# Reshaping a minibinder against the antitoxin HicB

The target was the antitoxin HicB from Rothia dentocariosa.

Target sequence: MSIPREELYTYRVEWSEEDQEFVGTVAEFPSLSCLADSSLDALSGIQQVVLQAIGILGEEGKPVPEPYRLRQEPPTHSQDRFFGW

Starting binder sequence: SPDKLEIFAWMVIGKPITDEKFERLLAKFKKGIKEAKKEGLEAQVIIQAPDENGRKLQKELEEFIKEVYNQ

Predicted starting complex, target first:
Amino acid sequence: MSIPREELYTYRVEWSEEDQEFVGTVAEFPSLSCLADSSLDALSGIQQVVLQAIGILGEEGKPVPEPYRLRQEPPTHSQDRFFGW
Amino acid sequence: SPDKLEIFAWMVIGKPITDEKFERLLAKFKKGIKEAKKEGLEAQVIIQAPDENGRKLQKELEEFIKEVYNQ
């Protein structure tokens, strides 16, 4: 039995005072975000965005990021947060 | 990085965007697009929202990207 890969990514949900919304993000895909009026919806939404992003990468023949929790070494490069929250 | 998306911003917004939030997001993304151009990055923005302001935001940002990168 295997756990769906998108469930293993590093999700974060934070309240944004500026946006007055919860912001869902995922460390392995720093350009993705989901804004919602509840933390649960932000988490569910960002997971759905990740699923779509994986599909696009697959269609383009590009590698899908490995979840950080599965790596044997710490990341060796910084993450760019285009619209950081 | 070889495992980065070429989409440099993808935001899903679950509720209608107020006019005030529209202007704030537009300004924020325009600033980010100019910064991406300066750093030699490709720019693509995807905004998904349930209302007309979401569609306008997507369209205006796409037009701005064309303006910035075609100069």

Every structure and outcome below reflects a computed prediction of the interface, and none was measured in a lab.

## The first strand and the helix

The first mutant combined L5F, in the binder's first strand, with K21F, in its helix, and scored about level with the starting design. L5 had rested against the target's F29, A53 and L57, whereas F5 found no lasting partner. Position 21 traded a salt bridge to target E21 for contact with D19 and L35. The binder also shifted, and its E42 paired with target K62. Gains and losses may have cancelled, and neither swap was kept.

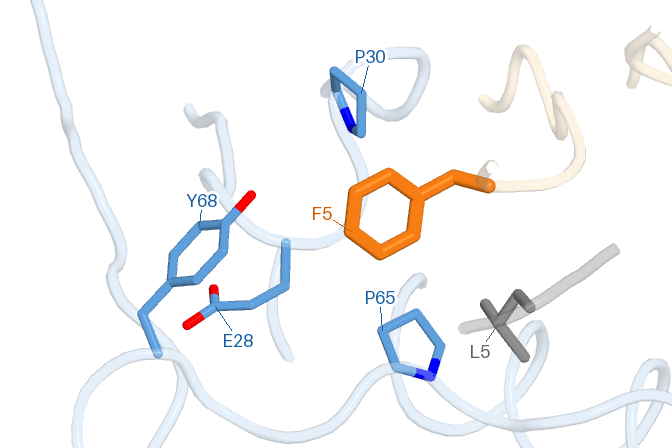
L5F near target E28, P30, P65 and Y68, with the old binder laid onto the new pose, the old side chain in gray, the new one in orange and target residues in blue. These views use one predicted model apiece and draw its polar contacts as dashes; the description keeps to bonds found in a majority of the models.

K28N, further along the helix, was predicted to leave binding essentially unchanged. The lysine had lain against target F83 and hydrogen bonded to its backbone. In a shifted pose, the shorter asparagine only grazed target G84 and W85. The F83 contact seemed dispensable, and the starting design stayed in place.

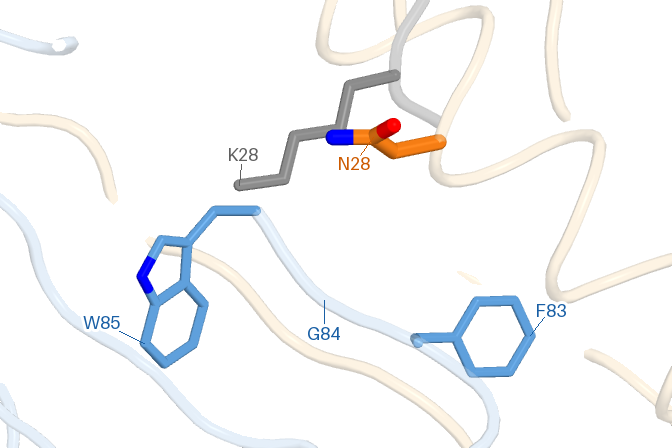
K28N beside target F83, G84 and W85.

Pairing L5F with F8Y, both in the first strand, made no real difference by the score. The binder moved, and position 5 again lost its hydrophobic partners. F8 had touched target F82 and F83, while the more polar tyrosine kept only F82. These losses carried no evident net cost, but the pair was not carried forward.

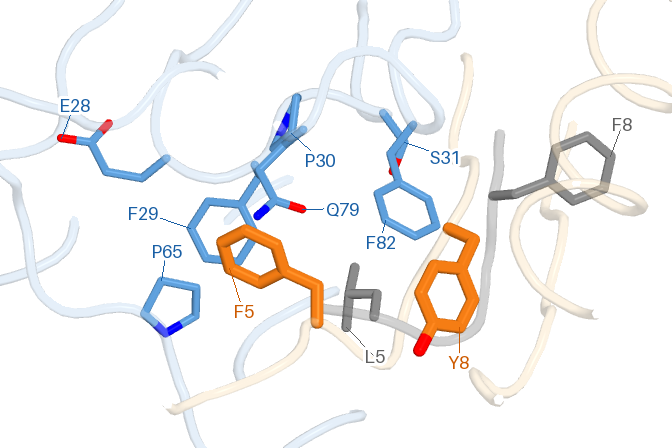
L5F and F8Y with target E28, F29, P30, S31, P65, Q79 and F82.

The helix swap L25F was predicted to strengthen binding greatly, and this mutant became the best design so far. Leucine had made no consistent contact with the target, but the larger aromatic ring reached D19, L35 and W85. The pose changed too: binder L5 gained contacts with target E60 and K62, and binder E6 formed a hydrogen bond to target S31.

In the starting design, binder W10, V12 and G14 had made the backbone hydrogen bonds to the target's S31, S33 and L35. Now binder A9, M11 and I13 made them. Side chains alternate between the two faces of a strand, so slipping by one residue changed which of them met each target surface. The gain may have owed as much to this new register as to the ring's own contacts.

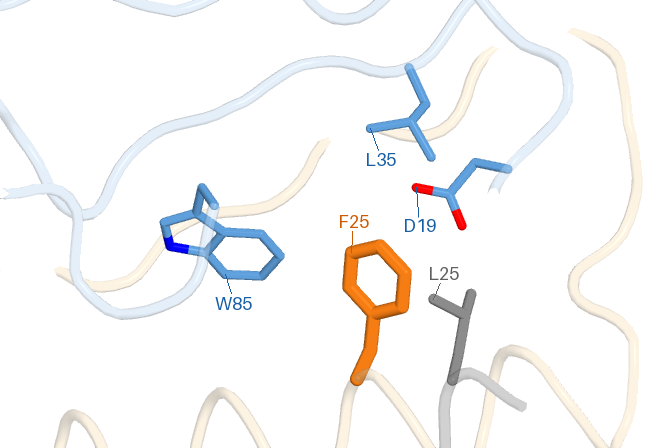
L25F with target D19, L35 and W85.

## Along the strands and the loop

F29G in the binder's helix and Q44N in its second strand together scored below the best design so far and were dropped. Binder position 29 had no stable target contact before or after. Q44 had brushed target I56 and E60, N44 brushed only I56, and binder I13 picked up target D41. These small changes explain little. Glycine may have destabilized the helix, but the swaps were not tested separately.

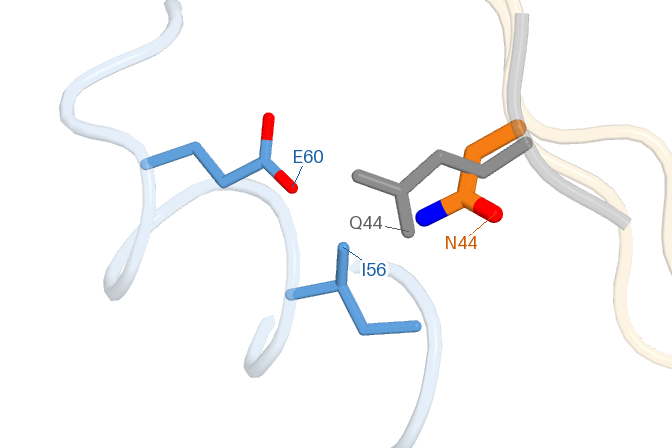
Q44N near target I56 and E60.

The next mutant, M11L in the first strand plus K15A in the following loop, was predicted to be severely damaging. Leucine still sat against target C34, G45 and V49 and kept the backbone bond to L35, though the one to S33 disappeared. K15 had formed a salt bridge with target D37, touched E21 and hydrogen bonded to the backbone of Q20, while alanine barely reached D37. Several other contacts rearranged as well. Removing a positive charge from this acidic patch was a plausible cause, although this mutant could not assign blame. Both swaps were discarded.

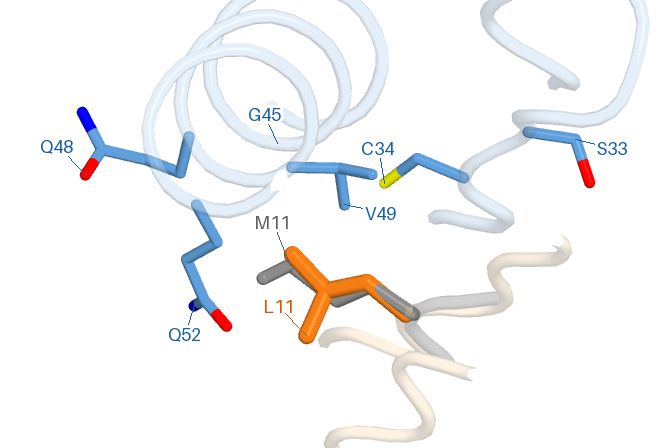
M11L among target S33, C34, G45, Q48, V49 and Q52.

A9K, in the middle of the first strand, was far inferior by the score and was rejected. Alanine had paired its backbone with target S31 and S33, but lysine retained only a glancing contact with S33. The binder shifted, and its L5 came away from target L57, E60 and K62. A long, charged side chain probably could not fit where the two backbones drew close.

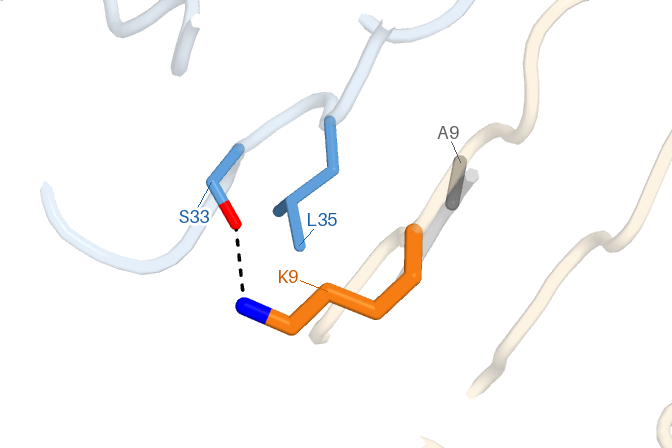
A9K near target S33 and L35, with the old binder laid onto the new pose.

M11R, two residues along, was predicted to be tolerated, with no gain to justify keeping it. Like methionine, arginine made backbone bonds to target S33 and L35 and lay against C34, G45 and V49. Binder I7 added a backbone hydrogen bond to target S31. Arginine's hydrocarbon stem presumably stood in for methionine while its charged tip stayed exposed.

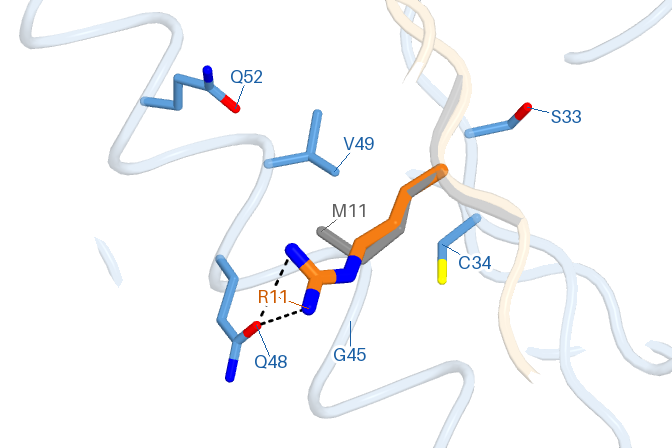
M11R among target S33, C34, G45, Q48, V49 and Q52.

On the strand's other face, F8L was predicted to weaken binding, so phenylalanine stayed. Both side chains touched target S31, and the contacts do not explain the difference. The ring may have supported the binder's own fold, or suited a strand better than leucine did.

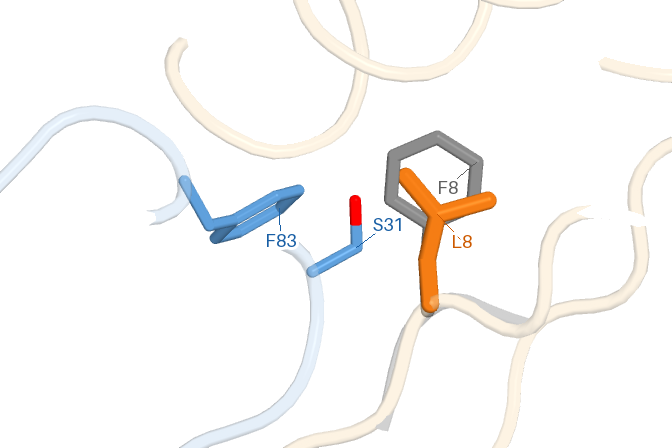
F8L near target S31 and F83.

The neighboring strand swaps W10L and M11L together scored above the best design so far, and both were carried forward with L25F. L10 kept tryptophan's contacts with target S33 and L35 and added W85. L11 preserved methionine's backbone bonds and its seat on target C34, G45 and V49. Around them, binder A9 gained a hydrogen bond to target S33, binder K21 bonded to the backbone of target D19, and binder F25 settled against target L35.

A smaller residue at position 10 may have let the surfaces fit more closely, though W10L was never tried alone. The result also showed that leucine could work at position 11, which cast more suspicion on K15A in the earlier pair.

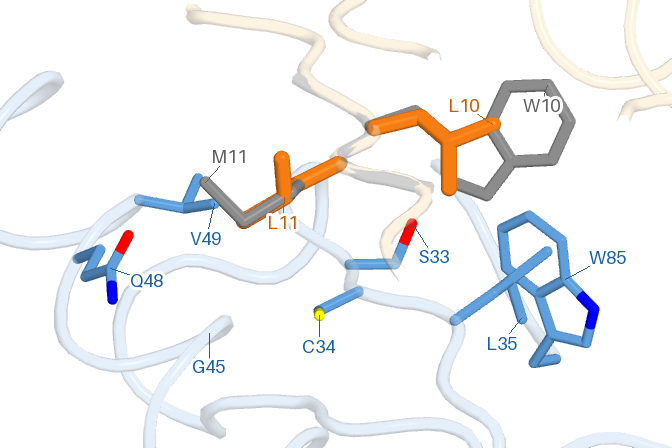
W10L and M11L with target S33, C34, L35, G45, Q48, V49 and W85.

E42R and Q48E, both in the binder's second strand, scored on a par with the new best design and were not adopted. Reversing the charge at position 42 removed the salt bridge to target K62, while glutamate at 48 kept the hydrogen bond to target Q52. Binder Q44 lost its bond to target E60, but binder G14 and I46 gained contacts with target L35 and Q52, respectively. The lost polar links were apparently either minor or compensated.

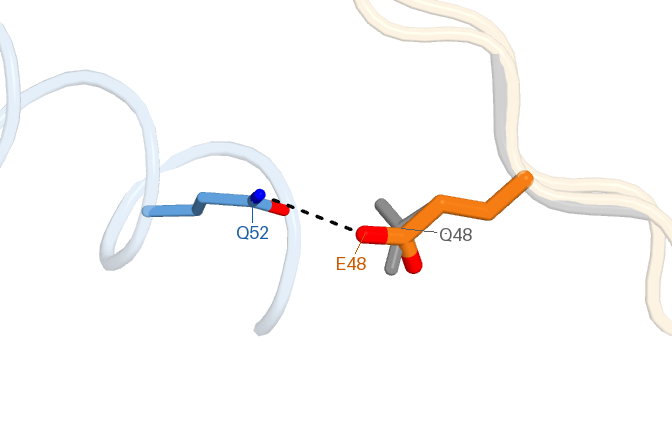
Binder swap Q48E beside target Q52.

## The helix face and the edges of the interface

Combining E6Q in the first strand with F25L in the helix was predicted to be neutral, and neither swap was retained. Glutamine held the same hydrogen bond to target S31 as glutamate. Leucine gave up the ring's contacts with target D19 and L35 and only skimmed W85. Nearby, binder K15 exchanged its salt bridge to target D37 for a bond to the backbone of D19, and binder K21 formed a salt bridge with that same aspartate.

Undoing L25F thus cost little in this setting. Perhaps L10 and L11 now held the pose without the ring, or E6Q and the rearranged lysines made up for it.

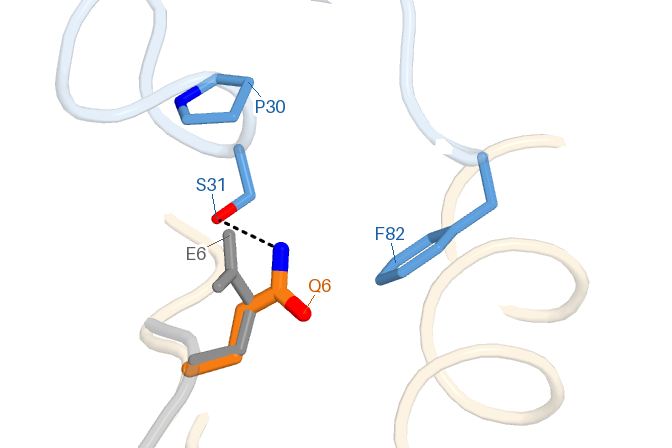
E6Q near target P30, S31 and F82.

Another strand and helix pair, E6D with K28R, scored about the same as the best design so far and was set aside. The shorter aspartate still hydrogen bonded to target S31. K28 had only grazed target G84 and W85, whereas arginine formed salt bridges with E18 and D19. Meanwhile, binder L10 lost touch with target W85. Binder R24 already paired with both acids, so another positive charge may have had little to add.

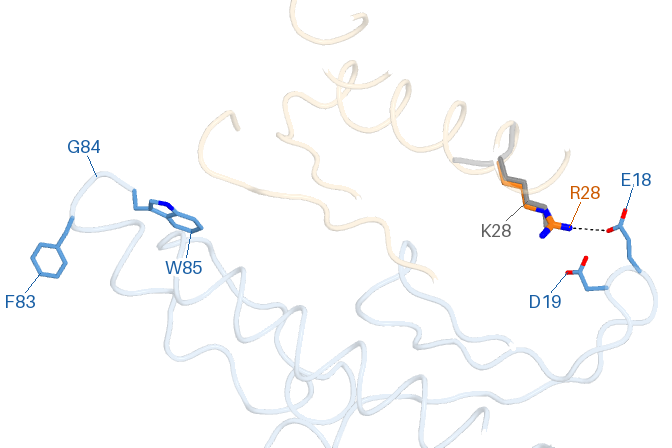
K28R with target E18, D19, F83, G84 and W85.

E35M, also in the helix, had no appreciable effect on predicted binding and was not kept. Neither glutamate nor methionine engaged the target consistently, which probably explains why removing the charge mattered so little.

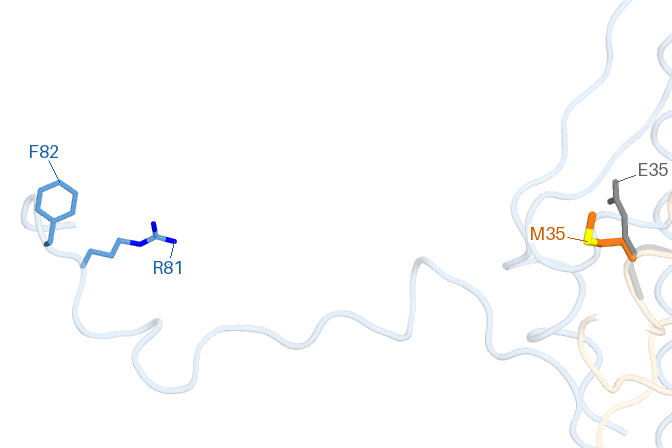
E35M with target R81 and F82.

The mutant carrying R24K in the helix and I46M in the second strand was neither superior nor inferior by the score, so it replaced nothing. Lysine maintained the salt bridges to target E18 and D19, suggesting that either positive side chain could serve. Position 46 moved its contact from target I56 to Q52, and binder F25 lost contact with target D19.

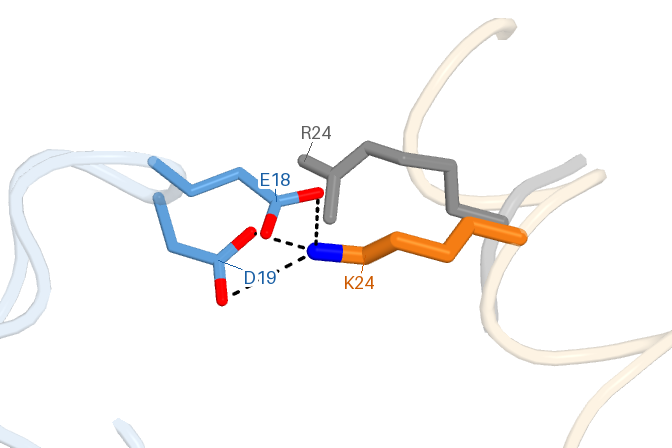
R24K facing target E18 and D19.

In the loop after the first strand, I13R was predicted to be tolerated but offered no advantage, and isoleucine remained. Arginine kept the contacts with target C34 and A36 and the backbone bond to L35. It also reached target G45 and hydrogen bonded to S44 and the backbone of D41. The cost of ordering a flexible side chain and drawing it out of water may have offset those additions.

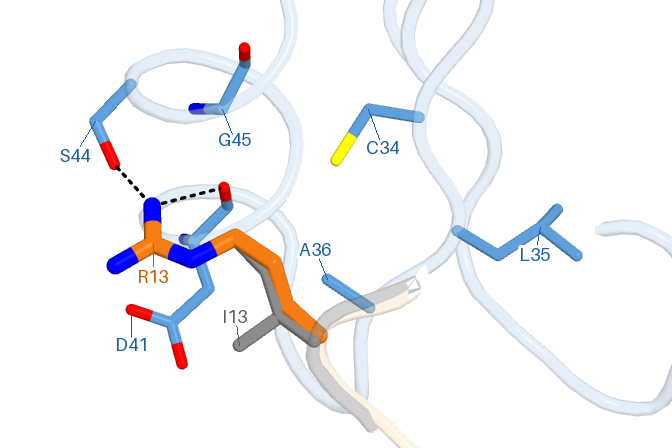
I13R with target C34, L35, A36, D41, S44 and G45.

## The interface as a whole

The best design overall carried L25F, W10L and M11L. It scored far above the starting design, and its interface was predicted with confidence.

Final binder sequence: SPDKLEIFALLVIGKPITDEKFERFLAKFKKGIKEAKKEGLEAQVIIQAPDENGRKLQKELEEFIKEVYNQ

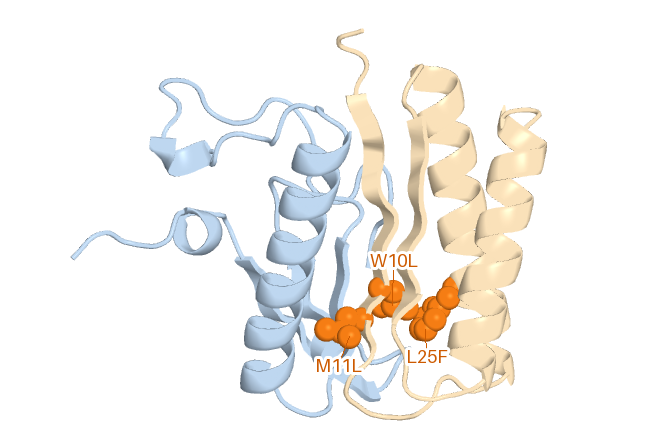
The whole final complex, with the target in pale blue, the binder in pale orange and the side chains that differ from the start as orange spheres.

The predictions favored a binder that paired its backbone with HicB's S31, S33 and L35 through positions 9, 11 and 13. Alanine suited position 9, while position 11 accepted leucine, methionine or arginine, each with enough hydrocarbon to cover target C34, G45 and V49. Binder L5 and I7 supplied hydrophobic contacts around target L57. On the other face, phenylalanine was preferred to leucine at position 8, and binder L10 and F25 met target L35 and W85. The ring at 25 brought a large gain in the starting design but appeared replaceable later.

Around this core, the favored design set binder K15, K21 and R24 against the target's acidic E18, D19, E21 and D37, although further salt bridges and hydrogen bonds were no guarantee of a gain. The predictions argued against combining F29G with Q44N, and most strongly against placing lysine at position 9 or, in the one pairing tested, trimming K15 to alanine.